# Fitting a nanobody to a helical surface

A helical surface asks a binder to cover nonpolar patches while satisfying the polar groups between them. On this four helix bundle protein from Pirellulaceae, small residues such as A20 and G24 lie among the greasy I16, V19 and W21 and the charged R14, E17 and E27. The structures here are predictions, and every verdict on binding is drawn from them, with nothing measured.

Target: MRTLSHESLTVYQRSIEFVAWASGLCEANQRITGEIQGQFKRAFISIPLNIAEGSGKQSGKDQCRFYDMARGSALECGACLDVMIAMQLLSPETIRPGKALLIEIVAMLTALAKSVAPNQTREDSESYNSPQ

Starting nanobody: EVQLVESGGGVVQPGGSLRLSCAASGSFSSNRVPAWYRQAPGKQRELVALISSTGNTKSADSVKGRFTISRVNAKDTVYLQMNSLRPEDTALYYCYMFIFDGYGFSGYWGQGTLVTVSS

Predicted structure:
Amino acid sequence: MRTLSHESLTVYQRSIEFVAWASGLCEANQRITGEIQGQFKRAFISIPLNIAEGSGKQSGKDQCRFYDMARGSALECGACLDVMIAMQLLSPETIRPGKALLIEIVAMLTALAKSVAPNQTREDSESYNSPQ
Amino acid sequence: EVQLVESGGGVVQPGGSLRLSCAASGSFSSNRVPAWYRQAPGKQRELVALISSTGNTKSADSVKGRFTISRVNAKDTVYLQMNSLRPEDTALYYCYMFIFDGYGFSGYWGQGTLVTVSS
């Protein structure tokens, strides 16, 4: 069946799994409310959206920028989970499946960003995505 | 709107097995992530396992090696095979379906099916 280009990316699939886990976590734990809930939701939604946007860019520099933004959002999710543990809303055991996904996502985005960012200084002046 | 119906719960002796199923109805996009949660008396609801559309799974440490989540996409059905059951697995088990359809993200819960592990 035909799909959008980002749907075949392993990292995009992992990010959707994380969003599903994180959404379920928030719904299952009624004490997660207010500002921390809002910040966590904004961060976890941003991961797949930035991956999808990066996959649609033509230049490696633009792709790299969006993959870096997705990675930043993934790290922010990790920090939100740390904050919620410090606030005694969650335990390290409870977040372990989500943290495992975040570790995978960050690693894949790091590699993906490197694979598309060959020359930052010259891409802006050339404006085209030329093979070899 | 999505409706989820769990089945397969019951009473079983320690060491036994059960297979839970969750049938989903309604209009679906292809972007679904089903999961099983459980809630023991006096405890918060917790993740048991989730499975991606491509079959990749994540599960809680407490059930790894004993519980396996699976899905049959053609029937919109999700299963939880529970082996080597222990008294601490006693809980109300909920099917959860995360759906994204290009307009937003929605989570749906079933009513739950009770699993009791007792000698």
């Amino acid at each position: 069946m035909r799909t959008l280009s980002h749907e075949s990316l392993t990292v995009y699939q992992r990010s959707i799994e994380f969003v599903a886990w994180a959404s379920g976590l928030c719904e299952a734990n009624q004490r997660i409310t207010g500002e921390i809930q809002g910040q966590f939701k904004r961060a976890f939604i941003s991961i797949p959206l930035n991956i999808a946007e990066g996959s649609g860019k033509q230049s490696g520099k633009d792709q790299c920028r969006f993959y870096d933004m997705a990675r930043g959002s993934a790290l922010e999710c990790g920090a939100c989970l740390d904050v919620m543990i410090a606030m005694q809303l969650l335990s390290p055991e409870t977040i372990r499946p989500g943290k495992a996904l975040l570790i995978e996502i960050v690693a894949m985005l790091t590699a993906l960003a490197k694979s598309v960012a060959p020359n930052q200084t010259r891409e802006d002046s050339e404006s085209y995505n030329s093979p070899q | 709107e999505v409706q989820l119906v769990e089945s397969g719960g019951g009473v079983v002796q320690p060491g036994g097995s059960l297979r839970l199923s969750c049938a989903a109805s309604g209009s679906f996009s292809s972007n679904r992530v089903p999961a099983w949660y459980r809630q023991a008396p006096g405890k918060q609801r917790e993740l048991v396992a989730l499975i991606s559309s491509t079959g990749n799974t994540k599960s809680a440490d407490s059930v790894k090696g004993r519980f396996t989540i699976s899905r049959v996409n053609a029937k919109d059905t999700v299963y939880l095979q529970m082996n080597s059951l222990r008294p601490e697995d006693t809980a109300l088990y909920y099917c959860y379906m995360f759906i994204f359809d290009g307009y937003g993200f929605s989570g749906y819960w079933g009513q739950g099916t009770l699993v009791t592990v007792s000698s």

Numbering runs sequentially along each chain, with no antibody scheme. Initially, the binder's CDR3 lays F98, F100 and F105 against the target's nonpolar residues, while CDR2 surrounds target E17. Framework residues also take part. Every mutation is in the binder, and each variant is compared with the working design, the best so far.

## 1. S52I and F98Y

Together, S52I and F98Y are predicted to impair binding severely. The working design's S52 hydrogen-bonds to target E17, and its F98 rests against target V19, A20 and S23. Isoleucine cannot make that bond, and tyrosine brings a hydroxyl to a largely nonpolar patch. Either could matter, but the variant has no reliable pose to examine.

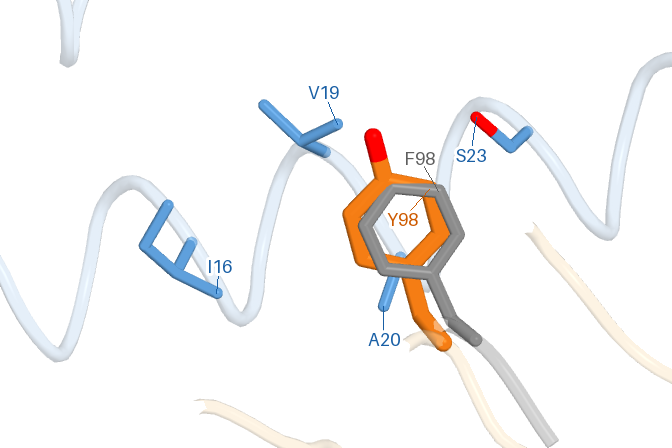
F98Y beside target I16, V19, A20 and S23, with the old side chain gray, the new one orange and target residues blue. Here and below, any dashes link polar atoms that lie close in one sampled model; only those that persist from model to model count as bonds in the text.

## 2. L50M, K58S and F100L

With L50M, K58S and F100L, the variant scores about level with the working design and is not kept. In CDR2, M50 retains target W21 but loses E17. S58 gives up lysine's contact with target L101 and its salt bridge to E104, only grazing P97. L100 loses target I16. These contacts therefore seem dispensable, at least in this combination.

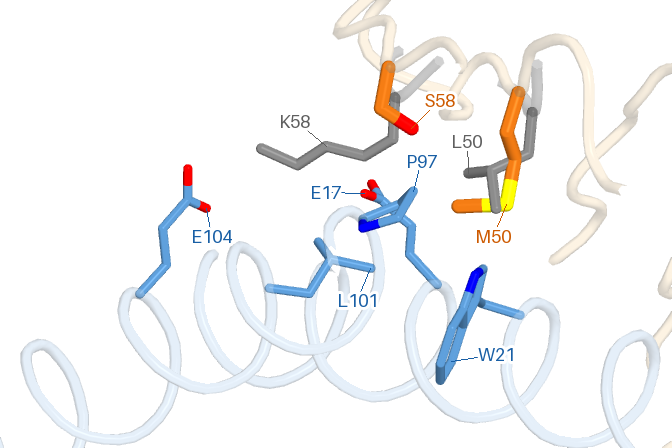
L50M and K58S with target E17, W21, P97, L101 and E104.

## 3. K58Q and F100W

The K58Q and F100W variant is expected to be a much weaker binder. Glutamine removes the charge that pairs with target E104, and tryptophan enlarges the ring beside target I16. No trustworthy complex emerges. Since variant 2 tolerates losing that salt bridge, the contacts leave this result unexplained.

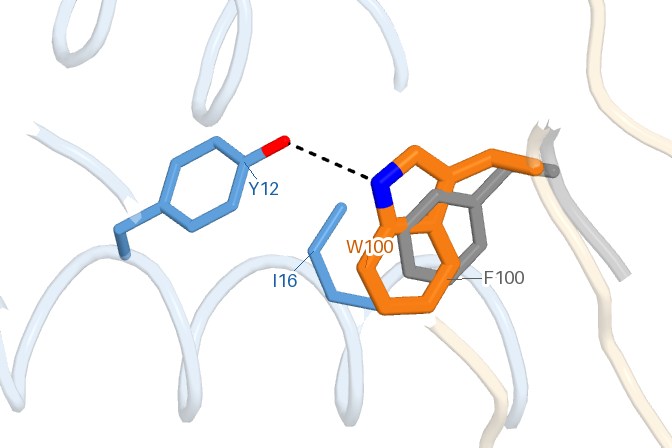
F100W near target Y12 and I16.

## 4. L50V, S52E and Y96D

Combining L50V, S52E and Y96D is predicted to diminish binding sharply, and the pose becomes uncertain. Valine shortens the side chain touching target W21, while aspartate removes the CDR3 ring covering target G24. Glutamate replaces a hydrogen-bond donor to target E17 with a like charge, so repulsion is one plausible cause.

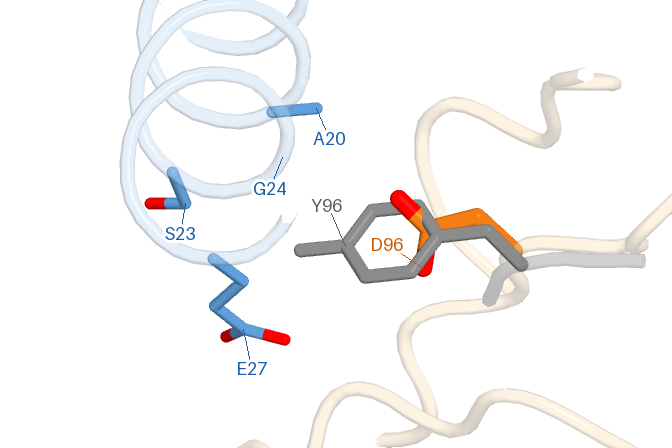
Y96D, laid onto the earlier pose, with target A20, S23, G24 and E27.

## 5. L50V, K58L and S59H

The CDR2 trio L50V, K58L and S59H scores far below the working design, with no dependable pose. Valine may reach target E17 and W21 less well than leucine does. L58 cannot pair with target E104, and S59 has no regular contact to lose. L50V now appears in two large setbacks, though never alone.

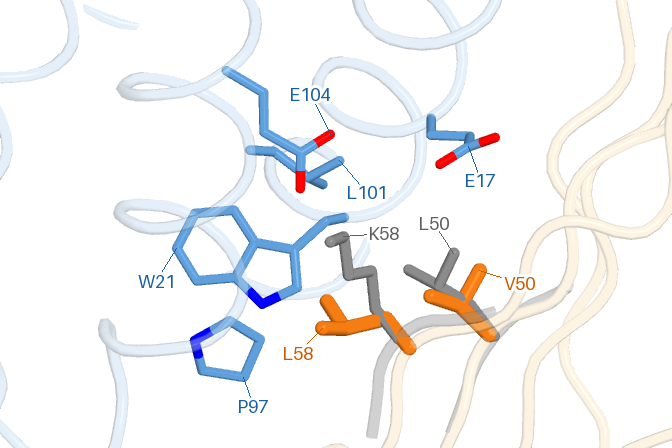
K58L and L50V, laid onto the earlier pose, with target E17, W21, P97, L101 and E104.

## 6. N31F, K58R and G104T

N31F, K58R and G104T are predicted to leave binding essentially unchanged, so the working design stays. Arginine preserves the contacts with target L101 and E104 but lies near the positive target R14. In CDR1, F31 loses asparagine's faint touch on target E7, and binder position 104 engages nothing consistently before or after.

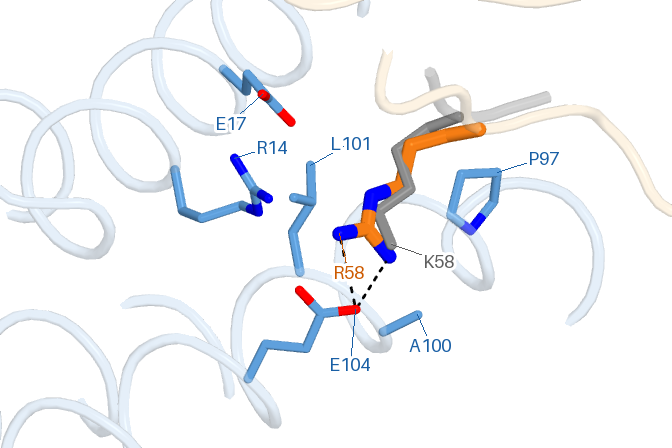
K58R among target R14, E17, P97, A100, L101 and E104.

## 7. K58S, F98D and G107D

A much weaker binder is expected from K58S, F98D and G107D, and its placement is unresolved. K58S is tolerated in variant 2, which directs suspicion toward the CDR3 aspartates. One substitutes a charge for the ring on target V19 and A20. The other puts an acid where glycine brushes the acidic target E27.

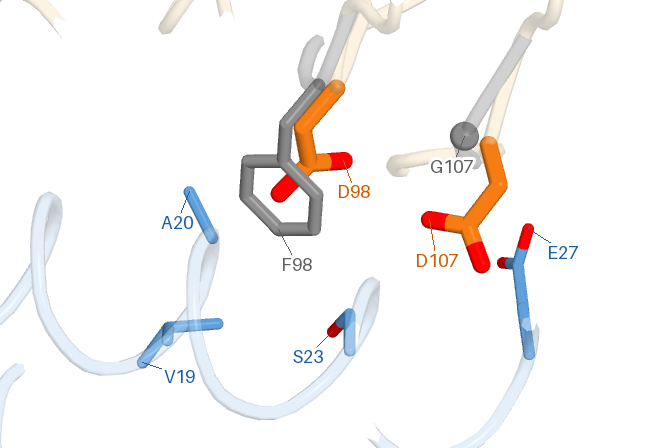
F98D and G107D, laid onto the earlier pose, with target V19, A20, S23 and E27.

## 8. S52N and F100Y

S52N with F100Y is predicted to impair binding. Asparagine can donate a hydrogen bond, but it may be too long to meet target E17 as serine does. Tyrosine adds a hydroxyl to the ring touching target I16. The pose is too doubtful to separate their effects.

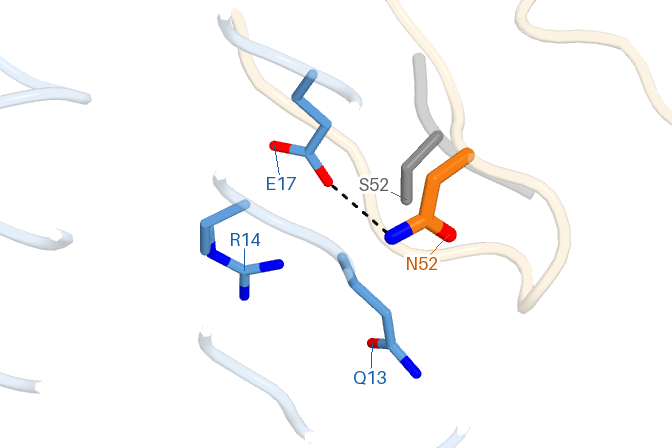
S52N near target Q13, R14 and E17.

## 9. N56L, K58S and Y96V

Carrying N56L, K58S and Y96V, this variant scores far below the working design and lacks a credible pose. The original N56 touches target R14 and hydrogen-bonds to E17, a bond leucine cannot supply. Valine may also be too short to cover target G24 as Y96 does. Both are likelier causes than the previously tolerated K58S.

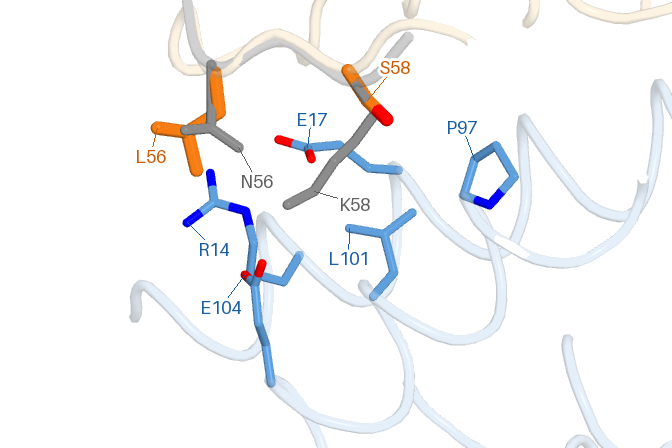
N56L and K58S, laid onto the earlier pose, with target R14, E17, P97, L101 and E104.

## 10. F100W and Y103R

The CDR3 pair F100W and Y103R is predicted to boost binding greatly and enters the working design. Where phenylalanine reaches only target I16, tryptophan also covers P48 and L49 and hydrogen-bonds to Y12. Its broad ring and NH group appear to suit this nonpolar patch with a polar edge. R103 just skims target L49, where tyrosine has no consistent contact, and binder F105 gains target S23 and F44.

The contacts point toward W100, but variant 3 also contains it and fares poorly. Its benefit evidently depends on the accompanying residues.

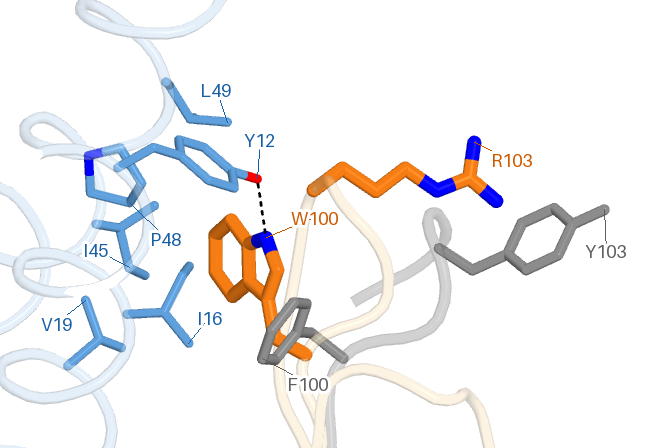
F100W and Y103R with target Y12, I16, V19, I45, P48 and L49.

## 11. L50K and S53T

L50K and S53T are predicted to diminish binding greatly relative to the new working design, leaving no convincing pose. L50 lies against target W21, and placing a charge there may be costly. Threonine adds a methyl group at a position without a persistent target contact, though it could still disturb CDR2.

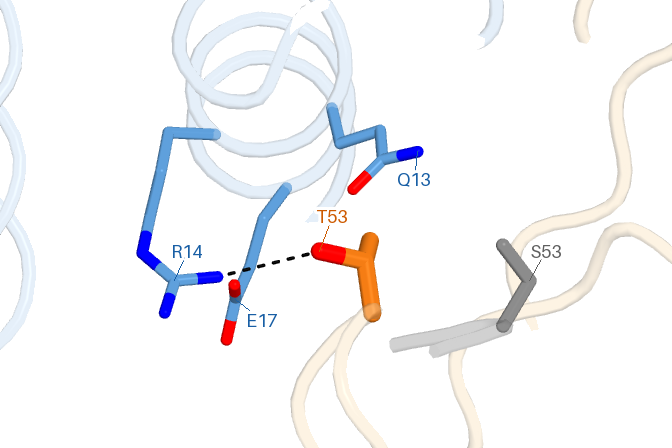
S53T near target Q13, R14 and E17.

## 12. S52K and F98W

With S52K and F98W, the nanobody is expected to be a far weaker binder, and its position is unclear. Lysine complements target E17 in charge but is much longer than the hydrogen-bonding serine. Tryptophan may crowd target V19, A20 and S23, where phenylalanine fits.

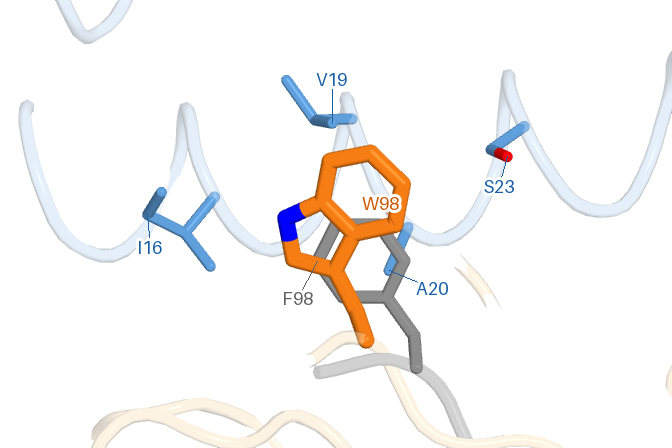
F98W beside target I16, V19, A20 and S23.

## 13. S52T and F98Y

The conservative pair S52T and F98Y scores far below the working design, again without a reliable pose. Threonine keeps a hydroxyl for target E17 but adds a branch, and tyrosine extends the ring by target V19 and A20. Both sites may be tightly constrained, although F98Y, shared with variant 1, could account for both results.

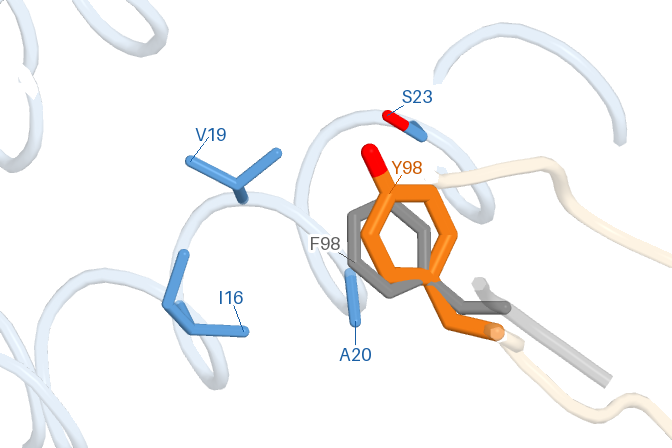
F98Y with target I16, V19, A20 and S23.

## 14. T54L, K58P and G107T

T54L, K58P and G107T are predicted to improve binding, and all are carried forward. L54 settles against target Q13 and R14, which threonine hardly reaches, probably using their nonpolar stems. T107 turns a glancing contact with target E27 into packing and a hydrogen bond. P58 abandons target L101 and E104 and only brushes E17.

Elsewhere, binder Y96 gains hydrogen bonds to the backbone of target A20 and G24, and F105 gains contact with V19. Binder L50 and N56 lose contact with W21 and R14, respectively. The gains apparently outweigh the losses, but no single mutation can be credited.

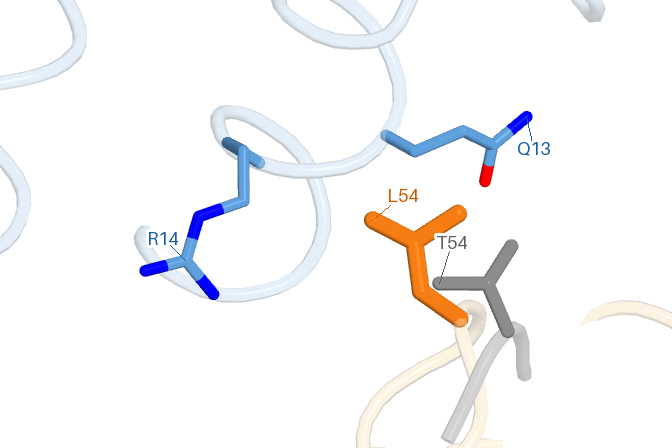
T54L beside target Q13 and R14.

## 15. R32N, P34M and T57I

Adding R32N, P34M and T57I is expected to give a stronger binder, and all three are kept. Unlike threonine, I57 reaches target E17 and L101, plausibly bringing nonpolar cover to the leucine. Binder L50 regains target W21, while S53 loses a hydrogen bond to target Q13. Neither CDR1 position makes lasting contact before or after, though they may affect loop shape.

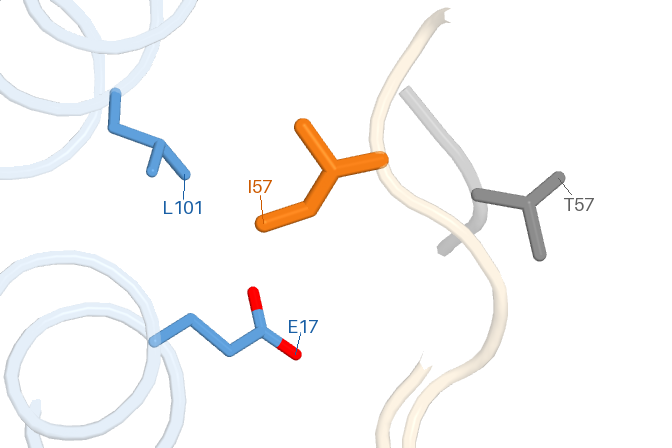
T57I with target E17 and L101, the old binder laid onto the new pose.

## What this target asks of a binder

Variant 15 is the best design overall. It scores far above the start and has a confidently predicted interface.

Final nanobody: EVQLVESGGGVVQPGGSLRLSCAASGSFSSNNVMAWYRQAPGKQRELVALISSLGNIPSADSVKGRFTISRVNAKDTVYLQMNSLRPEDTALYYCYMFIWDGRGFSTYWGQGTLVTVSS

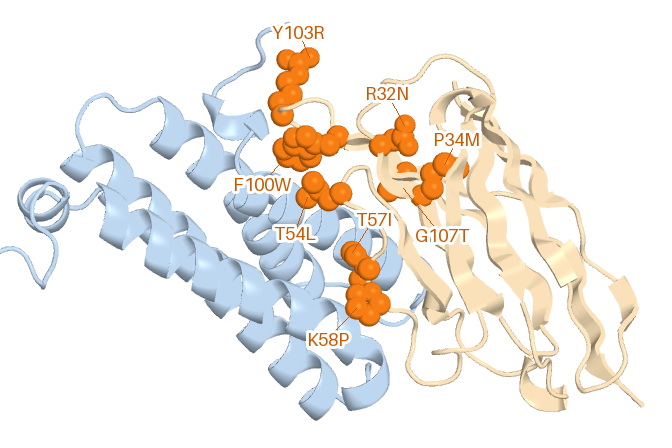
The final complex, with the target pale blue, the binder pale orange and side chains that differ from the start as orange spheres.

The predictions favor an aromatic CDR3. Binder Y96 covers target G24 and bonds to the helix backbone, F98 lies over V19 and A20, and F105 reaches F44 and I45. W100, in the company of R103, spans target I16, P48 and L49 and bonds to Y12.

Around this core, they favor neutral hydrogen-bond donors for the target's acids: binder S52 for E17, and T107 and W109 for E27. Aliphatic side chains at binder positions 50, 54 and 57 cover target W21, Q13 and L101, respectively. The framework adds Y37 and R45 against target A28, and D61 paired with R96, whereas the salt bridge from binder position 58 appears optional.

The predictions argue against placing acids near target E17 or E27, shortening or charging L50, and replacing S52, Y96 or F98. Each warning comes from mutations made in combination, so it is less certain for any single residue.